# Tuning a nanobody against the quinol monooxygenase YgiN

The target is the quinol monooxygenase YgiN from Celerinatantimonas. The site combines a helical surface with neighboring loop and strand residues.

Target sequence: MLLAPNDTIRVIALAHAKEGQRDALKQAFIQIIDKVRQEDGCLGYQFHVDQSDPNQFLMDEIWRDQAALDKHGQTDYFLNLVKTIEPLLAEPLLVRVFSPIY

Starting nanobody: QVQLQESGGGLVQPGGSLRLSCAASGSISNALYTGWYRQPPGKQREWVATISKVDYPNYADSVKGRFAISRDNAKNTVYLQMNDLKPEDTAVYYCNAQSLGRDSWGQGTQVTVSS

Predicted complex (target, then binder):
């Protein structure tokens, strides 16, 4: 979904694993992908690893609107993900939210 | 949007302690992270400590063992207990609440550690 409607929102979430924890971090995210993709307001959800740093991951997300993203943040599987990854992260998740402009 | 106000900064000698408070104008229980950043003189703002939505605290290496973050959701307040303070801890300390799609920042409180 390269071209999302201008009234959607795009989320980039960066997760940086502690040394030795990248496989655990990766698996924790993978386990929720299908559930997130089935959410009514989820238009895209794709997990990436940095080509130069195997401890750095990126979730590329497209949501219908802020209400959809808020609802996602309250799901039991997202809250469980947050709990699972906290000890695995070298730093807090970096989450940035964008509006399409072209 | 939540408004944040820091308090508890001041001048302290090396080895001393301070407790910072961050009062929120509304609920912070939905924030993914709530915590503290600091800006030392002439440097960029840097992460200090966060407490997650599930009450997991995390710390920058430079403050581990000396600082403790806590949260009181009933009071919509986050605390930073700073012990064994060092001159390099001198900075403006900012409270931050990060929700999905929403960031809130306080105006900052000065902490100065000097003999």
């Amino acid at each position: 979904m390269l071209l999302a409607p201008n009234d959607t929102i795009r989320v980039i979430a960066l997760a940086h694993a502690k040394e030795g924890q990248r496989d655990a971090l990766k698996q924790a995210f993978i386990q929720i992908i299908d559930k997130v993709r089935q959410e009514d307001g989820c238009l895209g959800y794709q997990f990436h690893v940095d080509q130069s740093d195997p401890n750095q991951f990126l979730m590329d997300e497209i949501w219908r609107d802020q209400a959809a993203l808020d609802k996602h943040g309250q799901t039991d599987y997202f809250l469980n993900l947050v709990k699972t990854i906290e000890p695995l992260l070298a730093e807090p998740l970096l989450v940035r939210v964008f509006s399409p402009i072209y | 949007q939540v408004q944040l106000q820091e308090s508890g900064g001041g001048l302290v000698q090396p080895g001393g302690s301070l407790r910072l408070s961050c009062a929120a104008s509304g609920s912070i229980s939905n924030a993914l992270y709530t915590g503290w950043y600091r800006q030392p003189p002439g440097k960029q703002r840097e992460w200090v400590a966060t407490i997650s939505k599930v009450d997991y605290p995390n710390y920058a290496d430079s403050v581990k063992g000396r600082f403790a973050i806590s949260r009181d959701n009933a009071k919509n307040t986050v605390y930073l207990q700073m012990n064994d303070l060092k001159p390099e801890d001198t900075a403006v300390y900012y409270c931050n609440a990060q929700s999905l799609g929403r960031d809130s920042w306080g105006q900052g409180t000065q902490v100065t550690v000097s003999s």

All structures and binding outcomes here are computed, not measured. Numbering is sequential along each chain, without an antibody scheme. Lys18 and residues 66 to 97 named below are the target's; the rest are the nanobody's.

Initially, CDR1 rests Leu32 on Phe78 and Val82, and Tyr33 on Pro92 and Leu93. Framework Trp47 covers Glu91 and Pro92, CDR2 lies around Glu86, and CDR3 reaches Leu69, Asp70 and Phe78. Each mutant is compared with the reference, the best design so far.

## CDR2 and CDR3 on the helices

Problem: What happens with asparagine in place of Val54 in CDR2 and serine in place of Gly101 in CDR3?

Solution: The mutant ranks higher and becomes the reference. Asn54 keeps valine's contact with Lys83 and adds packing and a hydrogen bond to Glu86. Ser101 hydrogen-bonds to Gln66 and Asp70 and touches Leu69, where glycine made little contact. Either new polar group could be responsible.

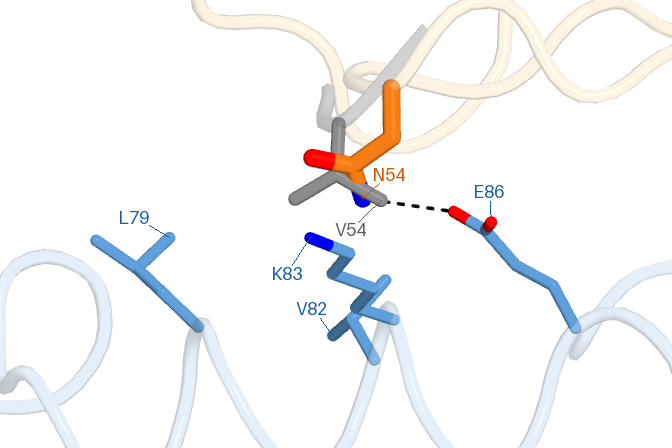
Asn54 in place of valine near Leu79, Val82, Lys83 and Glu86, with old side chains gray, new ones orange and target residues blue. Here and below, any dashes link polar atoms that lie close in one sampled model; a bond that most other predictions lack is treated as absent in the text.

Problem: Can CDR2 take glutamine in place of both Thr50 and Ser52?

Solution: It scores far below the reference, with no reliable binding pose. Thr50 sat against Pro92 and Ser52 hydrogen-bonded to Glu86; longer side chains may not fit there.

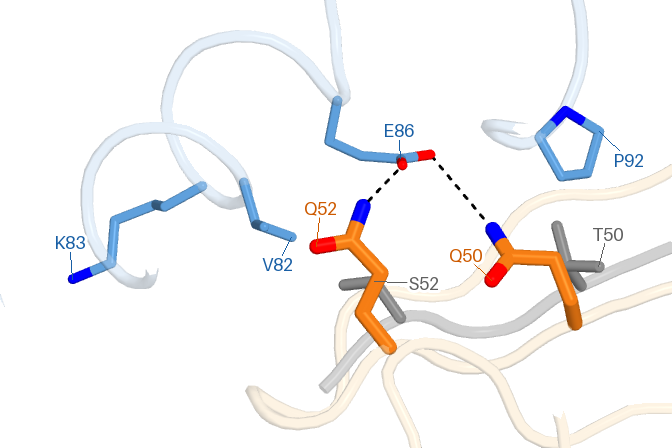
Gln50 and Gln52 with target Val82, Lys83, Glu86 and Pro92.

Problem: What about phenylalanine in place of Tyr33 and leucine in place of Ser101?

Solution: The pair is predicted to be neutral and is not kept. Phe33 still covers Pro92 and Leu93 but loses the hydrogen bond to the Leu93 backbone. Leu101 trades serine's hydrogen bonds for packing on Gln66 and Leu69. Packing may compensate for the lost bonds.

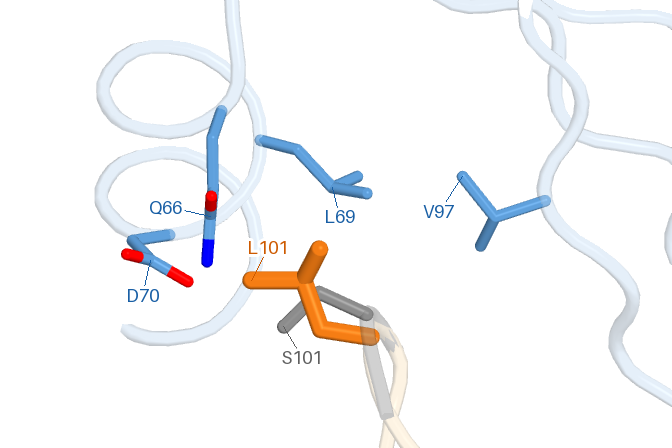
Leu101 in place of serine, with target Gln66, Leu69, Asp70 and Val97.

Problem: How does CDR3 respond to tyrosine in place of Arg102 and asparagine in place of Asp103?

Solution: The modelled interaction gets stronger, and both mutations are carried forward. Contacts do not explain it: neither position steadily touches the target before or after, as Arg102's initial salt bridge to Asp70 was already gone. In the new reference, Ser101 only grazes Gln66 and Asp70.

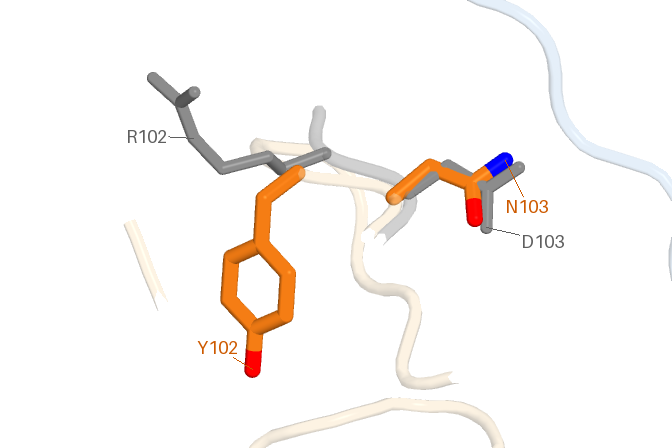
Tyr102 and Asn103, with no target residue close enough to draw.

Problem: What follows from threonine in place of Ser52 and phenylalanine in place of Leu100?

Solution: The ranking hardly moves, so the reference stands. Phe100 extends leucine's contacts with Leu69 and Phe78 to His72, Gly73 and Val95, and its backbone hydrogen-bonds to Gln66. Meanwhile, Thr52 and Asn54 no longer hydrogen-bond to Glu86, which bonds to Tyr33 and Asn58 instead. Gains and losses may cancel.

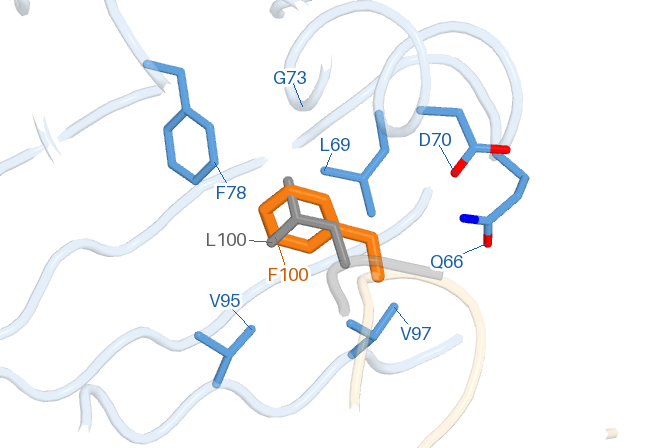
Phe100 in place of leucine among target Gln66, Leu69, Asp70, Gly73, Phe78, Val95 and Val97.

## Around Glu86, Pro92 and Asp70

Problem: How does the design fare with leucine in place of Tyr33 and arginine in place of Tyr56?

Solution: The result is a large predicted loss, without a dependable pose. Tyr33 covered Pro92 and Leu93, and Tyr56 covered Glu86 and Pro87. Flat rings often stack well on proline, so either could be missed.

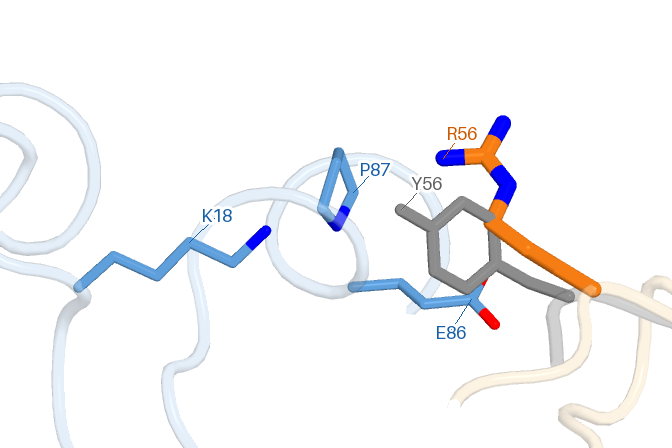
Arg56 in place of tyrosine, with target Lys18, Glu86 and Pro87.

Problem: What does threonine in place of Ser101 do?

Solution: This mutant ranks lower. Both residues merely brush Gln66 and Asp70, so contacts offer no explanation; branching near the backbone might disfavor the loop's shape.

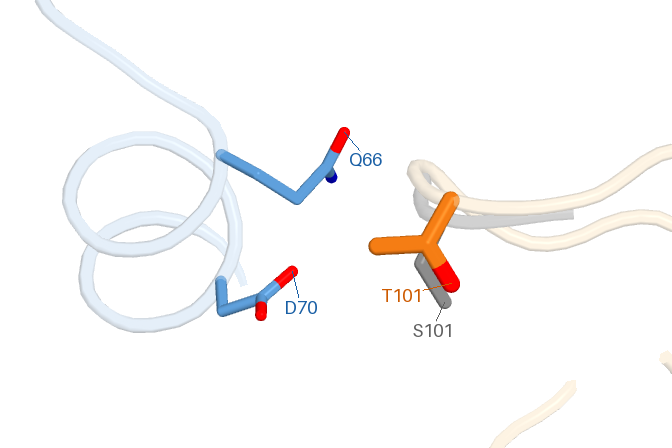
Thr101 in place of serine near target Gln66 and Asp70.

Problem: What comes of phenylalanine in place of Tyr33 with aspartate in place of Ser52?

Solution: The pair is predicted to be strongly deleterious, and its placement is uncertain. Since Phe33 was tolerated in another pairing, suspicion falls on Asp52, which puts a negative charge where serine hydrogen-bonded to the acidic Glu86.

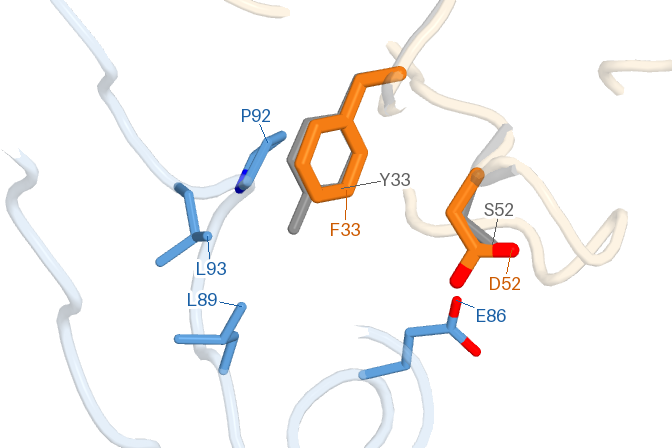
Phe33 and Asp52 laid onto the earlier design's pose, with target Glu86, Leu89, Pro92 and Leu93.

Problem: What is the effect of methionine in place of Asn58 in CDR2?

Solution: It brings a predicted gain and joins the reference. Asparagine scarcely reached Leu89 and Ala90, whereas methionine lies against Pro92. Its flexible, nonpolar chain probably helps bury that ring alongside Tyr33, Trp47 and Thr50.

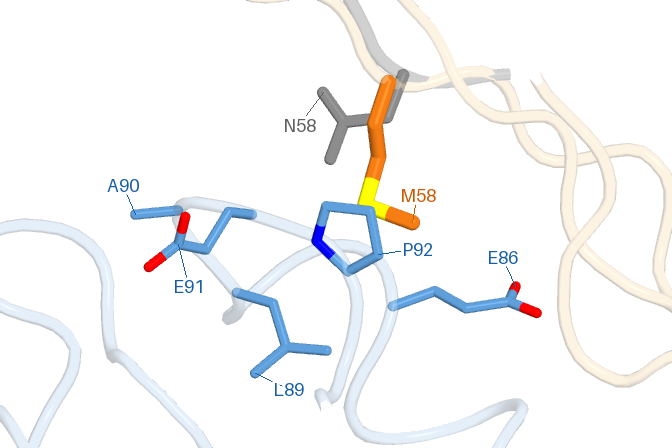
Met58 in place of asparagine, with target Glu86, Leu89, Ala90, Glu91 and Pro92.

## The Phe78 patch and its surroundings

Problem: What happens with valine in place of Tyr56 and tyrosine in place of Leu100?

Solution: The modelled interaction gets much weaker. Tyr100 makes the same broad contacts as Phe100 did, but Val56 loses Pro87, and Ser52 and Asn54 pack less against Glu86. Either the thinner CDR2 contact or burial of the new hydroxyl could be costly.

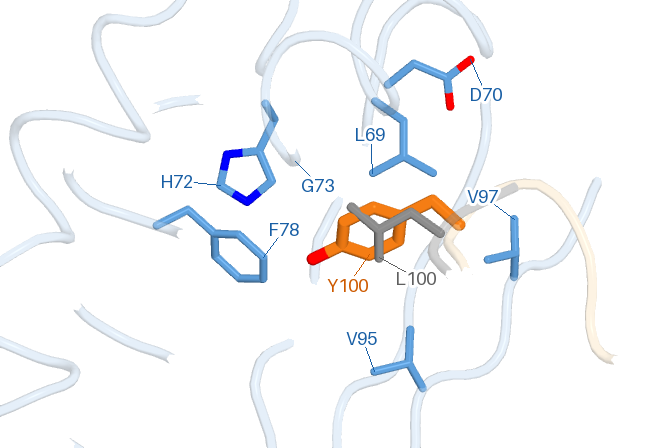
Tyr100 in place of leucine among target Leu69, Asp70, His72, Gly73, Phe78, Val95 and Val97.

Problem: And proline in place of Ser101?

Solution: It ranks far lower. Proline gains contact with Gln66 and Val97, and Leu100 reaches Val95, but both Leu32 and Leu100 leave Phe78. The rigid residue probably reshapes CDR3 at the expense of this hydrophobic contact.

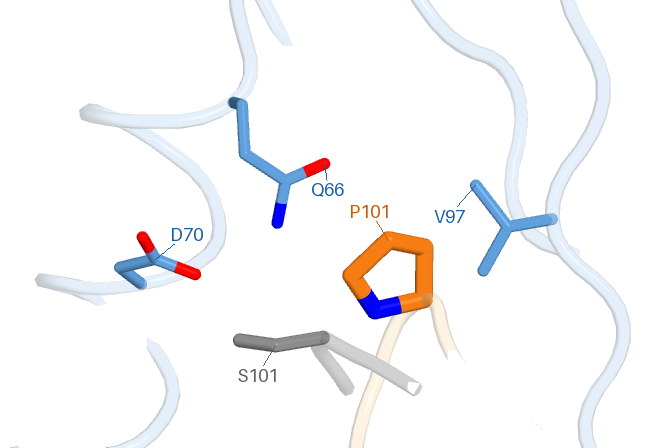
Pro101 in place of serine near target Gln66, Asp70 and Val97.

Problem: How do arginine in place of Tyr33 and histidine in place of Ser101 perform?

Solution: Together they score below the reference. Arg33 keeps the Pro92 contact and the backbone hydrogen bond but stops packing against Leu93. His101 touches Gln66 and hydrogen-bonds to Asp70, yet the pair still falls short, perhaps for want of the aromatic ring at 33.

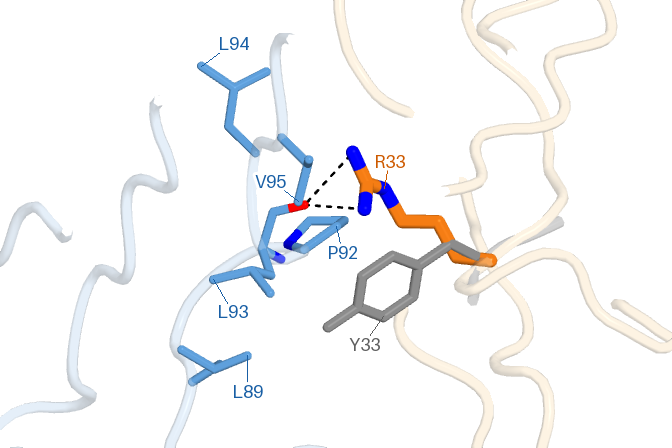
Arg33 in place of tyrosine, with target Leu89, Pro92, Leu93, Leu94 and Val95.

Problem: What about glutamate in place of Tyr33 and isoleucine in place of Leu100?

Solution: A large predicted loss follows. Ile100 holds Leu69 and Phe78 and adds His72 and Gly73, while Glu33 retains only Pro92. A charge on this nonpolar patch is a plausible cause, though isoleucine may contribute.

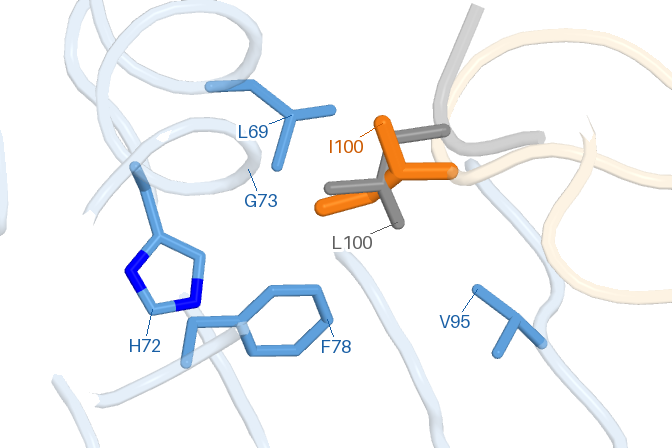
Ile100 in place of leucine, with target Leu69, His72, Gly73, Phe78 and Val95.

## The helical face and CDR3

Problem: What results from asparagine in place of Tyr56 and aspartate in place of Asn103?

Solution: The mutant ranks lower. Asn56 hydrogen-bonds to Glu86 but gives up tyrosine's packing there and on Pro87. Position 103 stays off the target, but this reverses part of an earlier favorable pair, so either mutation may matter.

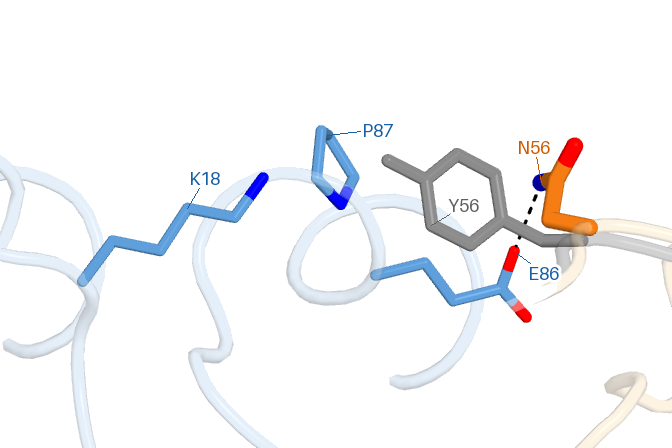
Asn56 in place of tyrosine, with target Lys18, Glu86 and Pro87.

Problem: Consider isoleucine in place of Asn54 and glutamate in place of Gln98 in CDR3: what changes?

Solution: The design scores far below the reference. Ile54 still touches Lys83 and Glu86 but cannot hydrogen-bond through its side chain. Glu98 packs against Val95 and bonds to its backbone, where glutamine hardly made contact. The lost Glu86 bond or a partly buried charge could explain the drop.

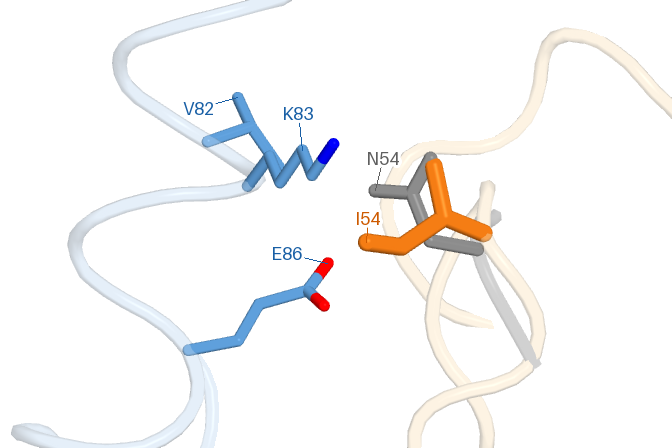
Ile54 in place of asparagine near target Val82, Lys83 and Glu86.

Problem: What does arginine in place of Lys53 in CDR2 do?

Solution: It is predicted to be neutral, and lysine stays. Both rest on Leu79, presumably through their similar hydrocarbon stems.

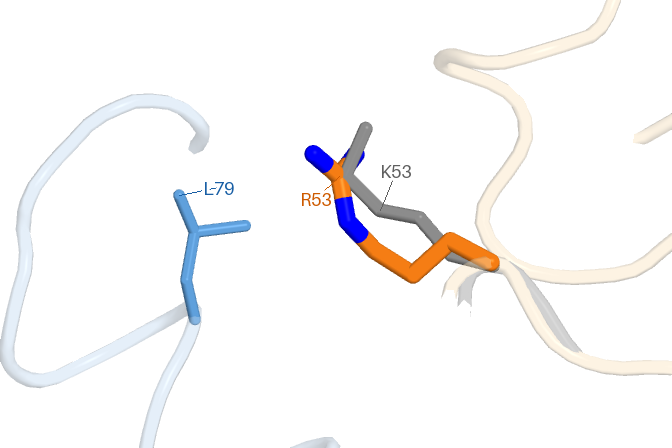
Arg53 in place of lysine beside target Leu79.

Problem: How does phenylalanine in place of Ser101 compare?

Solution: The modelled interaction gets weaker. The ring presses against Asp70, which serine only skimmed, and may shield that carboxylate from water without offering a hydrogen bond.

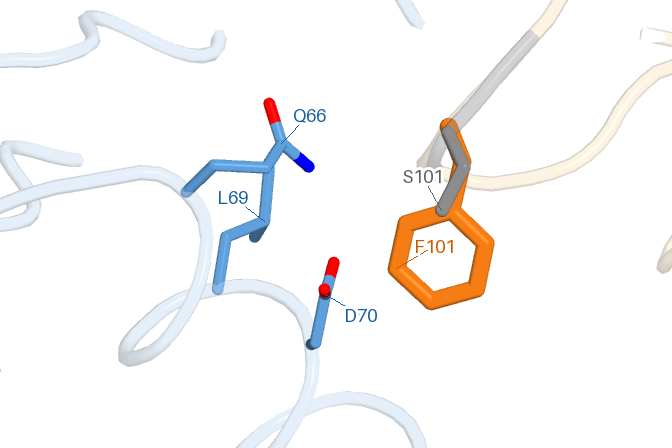
Phe101 in place of serine near target Gln66, Leu69 and Asp70.

## The whole interface

The best design carries Asn54, Met58, Ser101, Tyr102 and Asn103. It ranks far higher than the start, and its interface is predicted with confidence.

Final nanobody: QVQLQESGGGLVQPGGSLRLSCAASGSISNALYTGWYRQPPGKQREWVATISKNDYPMYADSVKGRFAISRDNAKNTVYLQMNDLKPEDTAVYYCNAQSLSYNSWGQGTQVTVSS

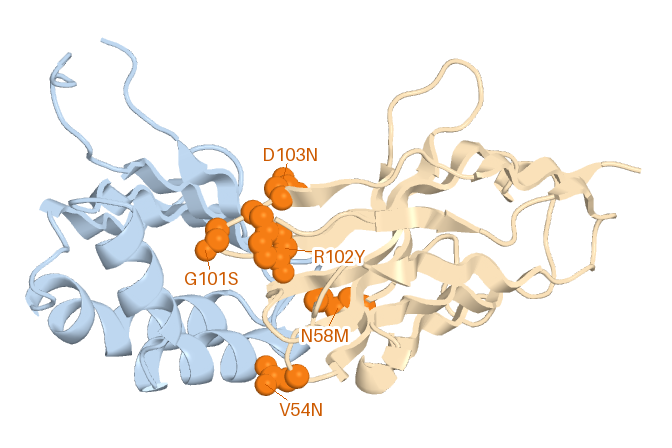
The final complex, with the target pale blue, the nanobody pale orange and the side chains changed from the start as orange spheres.

The predictions favor covering the target's Pro92 and Leu93 with an aromatic residue at nanobody position 33, with Trp47, Thr50 and Met58 also enclosing Pro92. Around Glu86 they favor small, uncharged hydrogen-bond donors at 52 and 54, plus Tyr56 reaching Pro87. Leu32 and Leu100 should stay on Phe78; additional contacts from position 100 never came with a gain. Position 53 accepts lysine or arginine. In CDR3, serine is preferred at 101, and Tyr102 with Asn103 helps for reasons the contacts leave open.

The predictions argue against threonine, phenylalanine and especially proline at 101. Less certainly, because these mutations came in pairs, they disfavor losing the ring at 33 or 56, glutamines at 50 and 52, and an acidic side chain facing Glu86.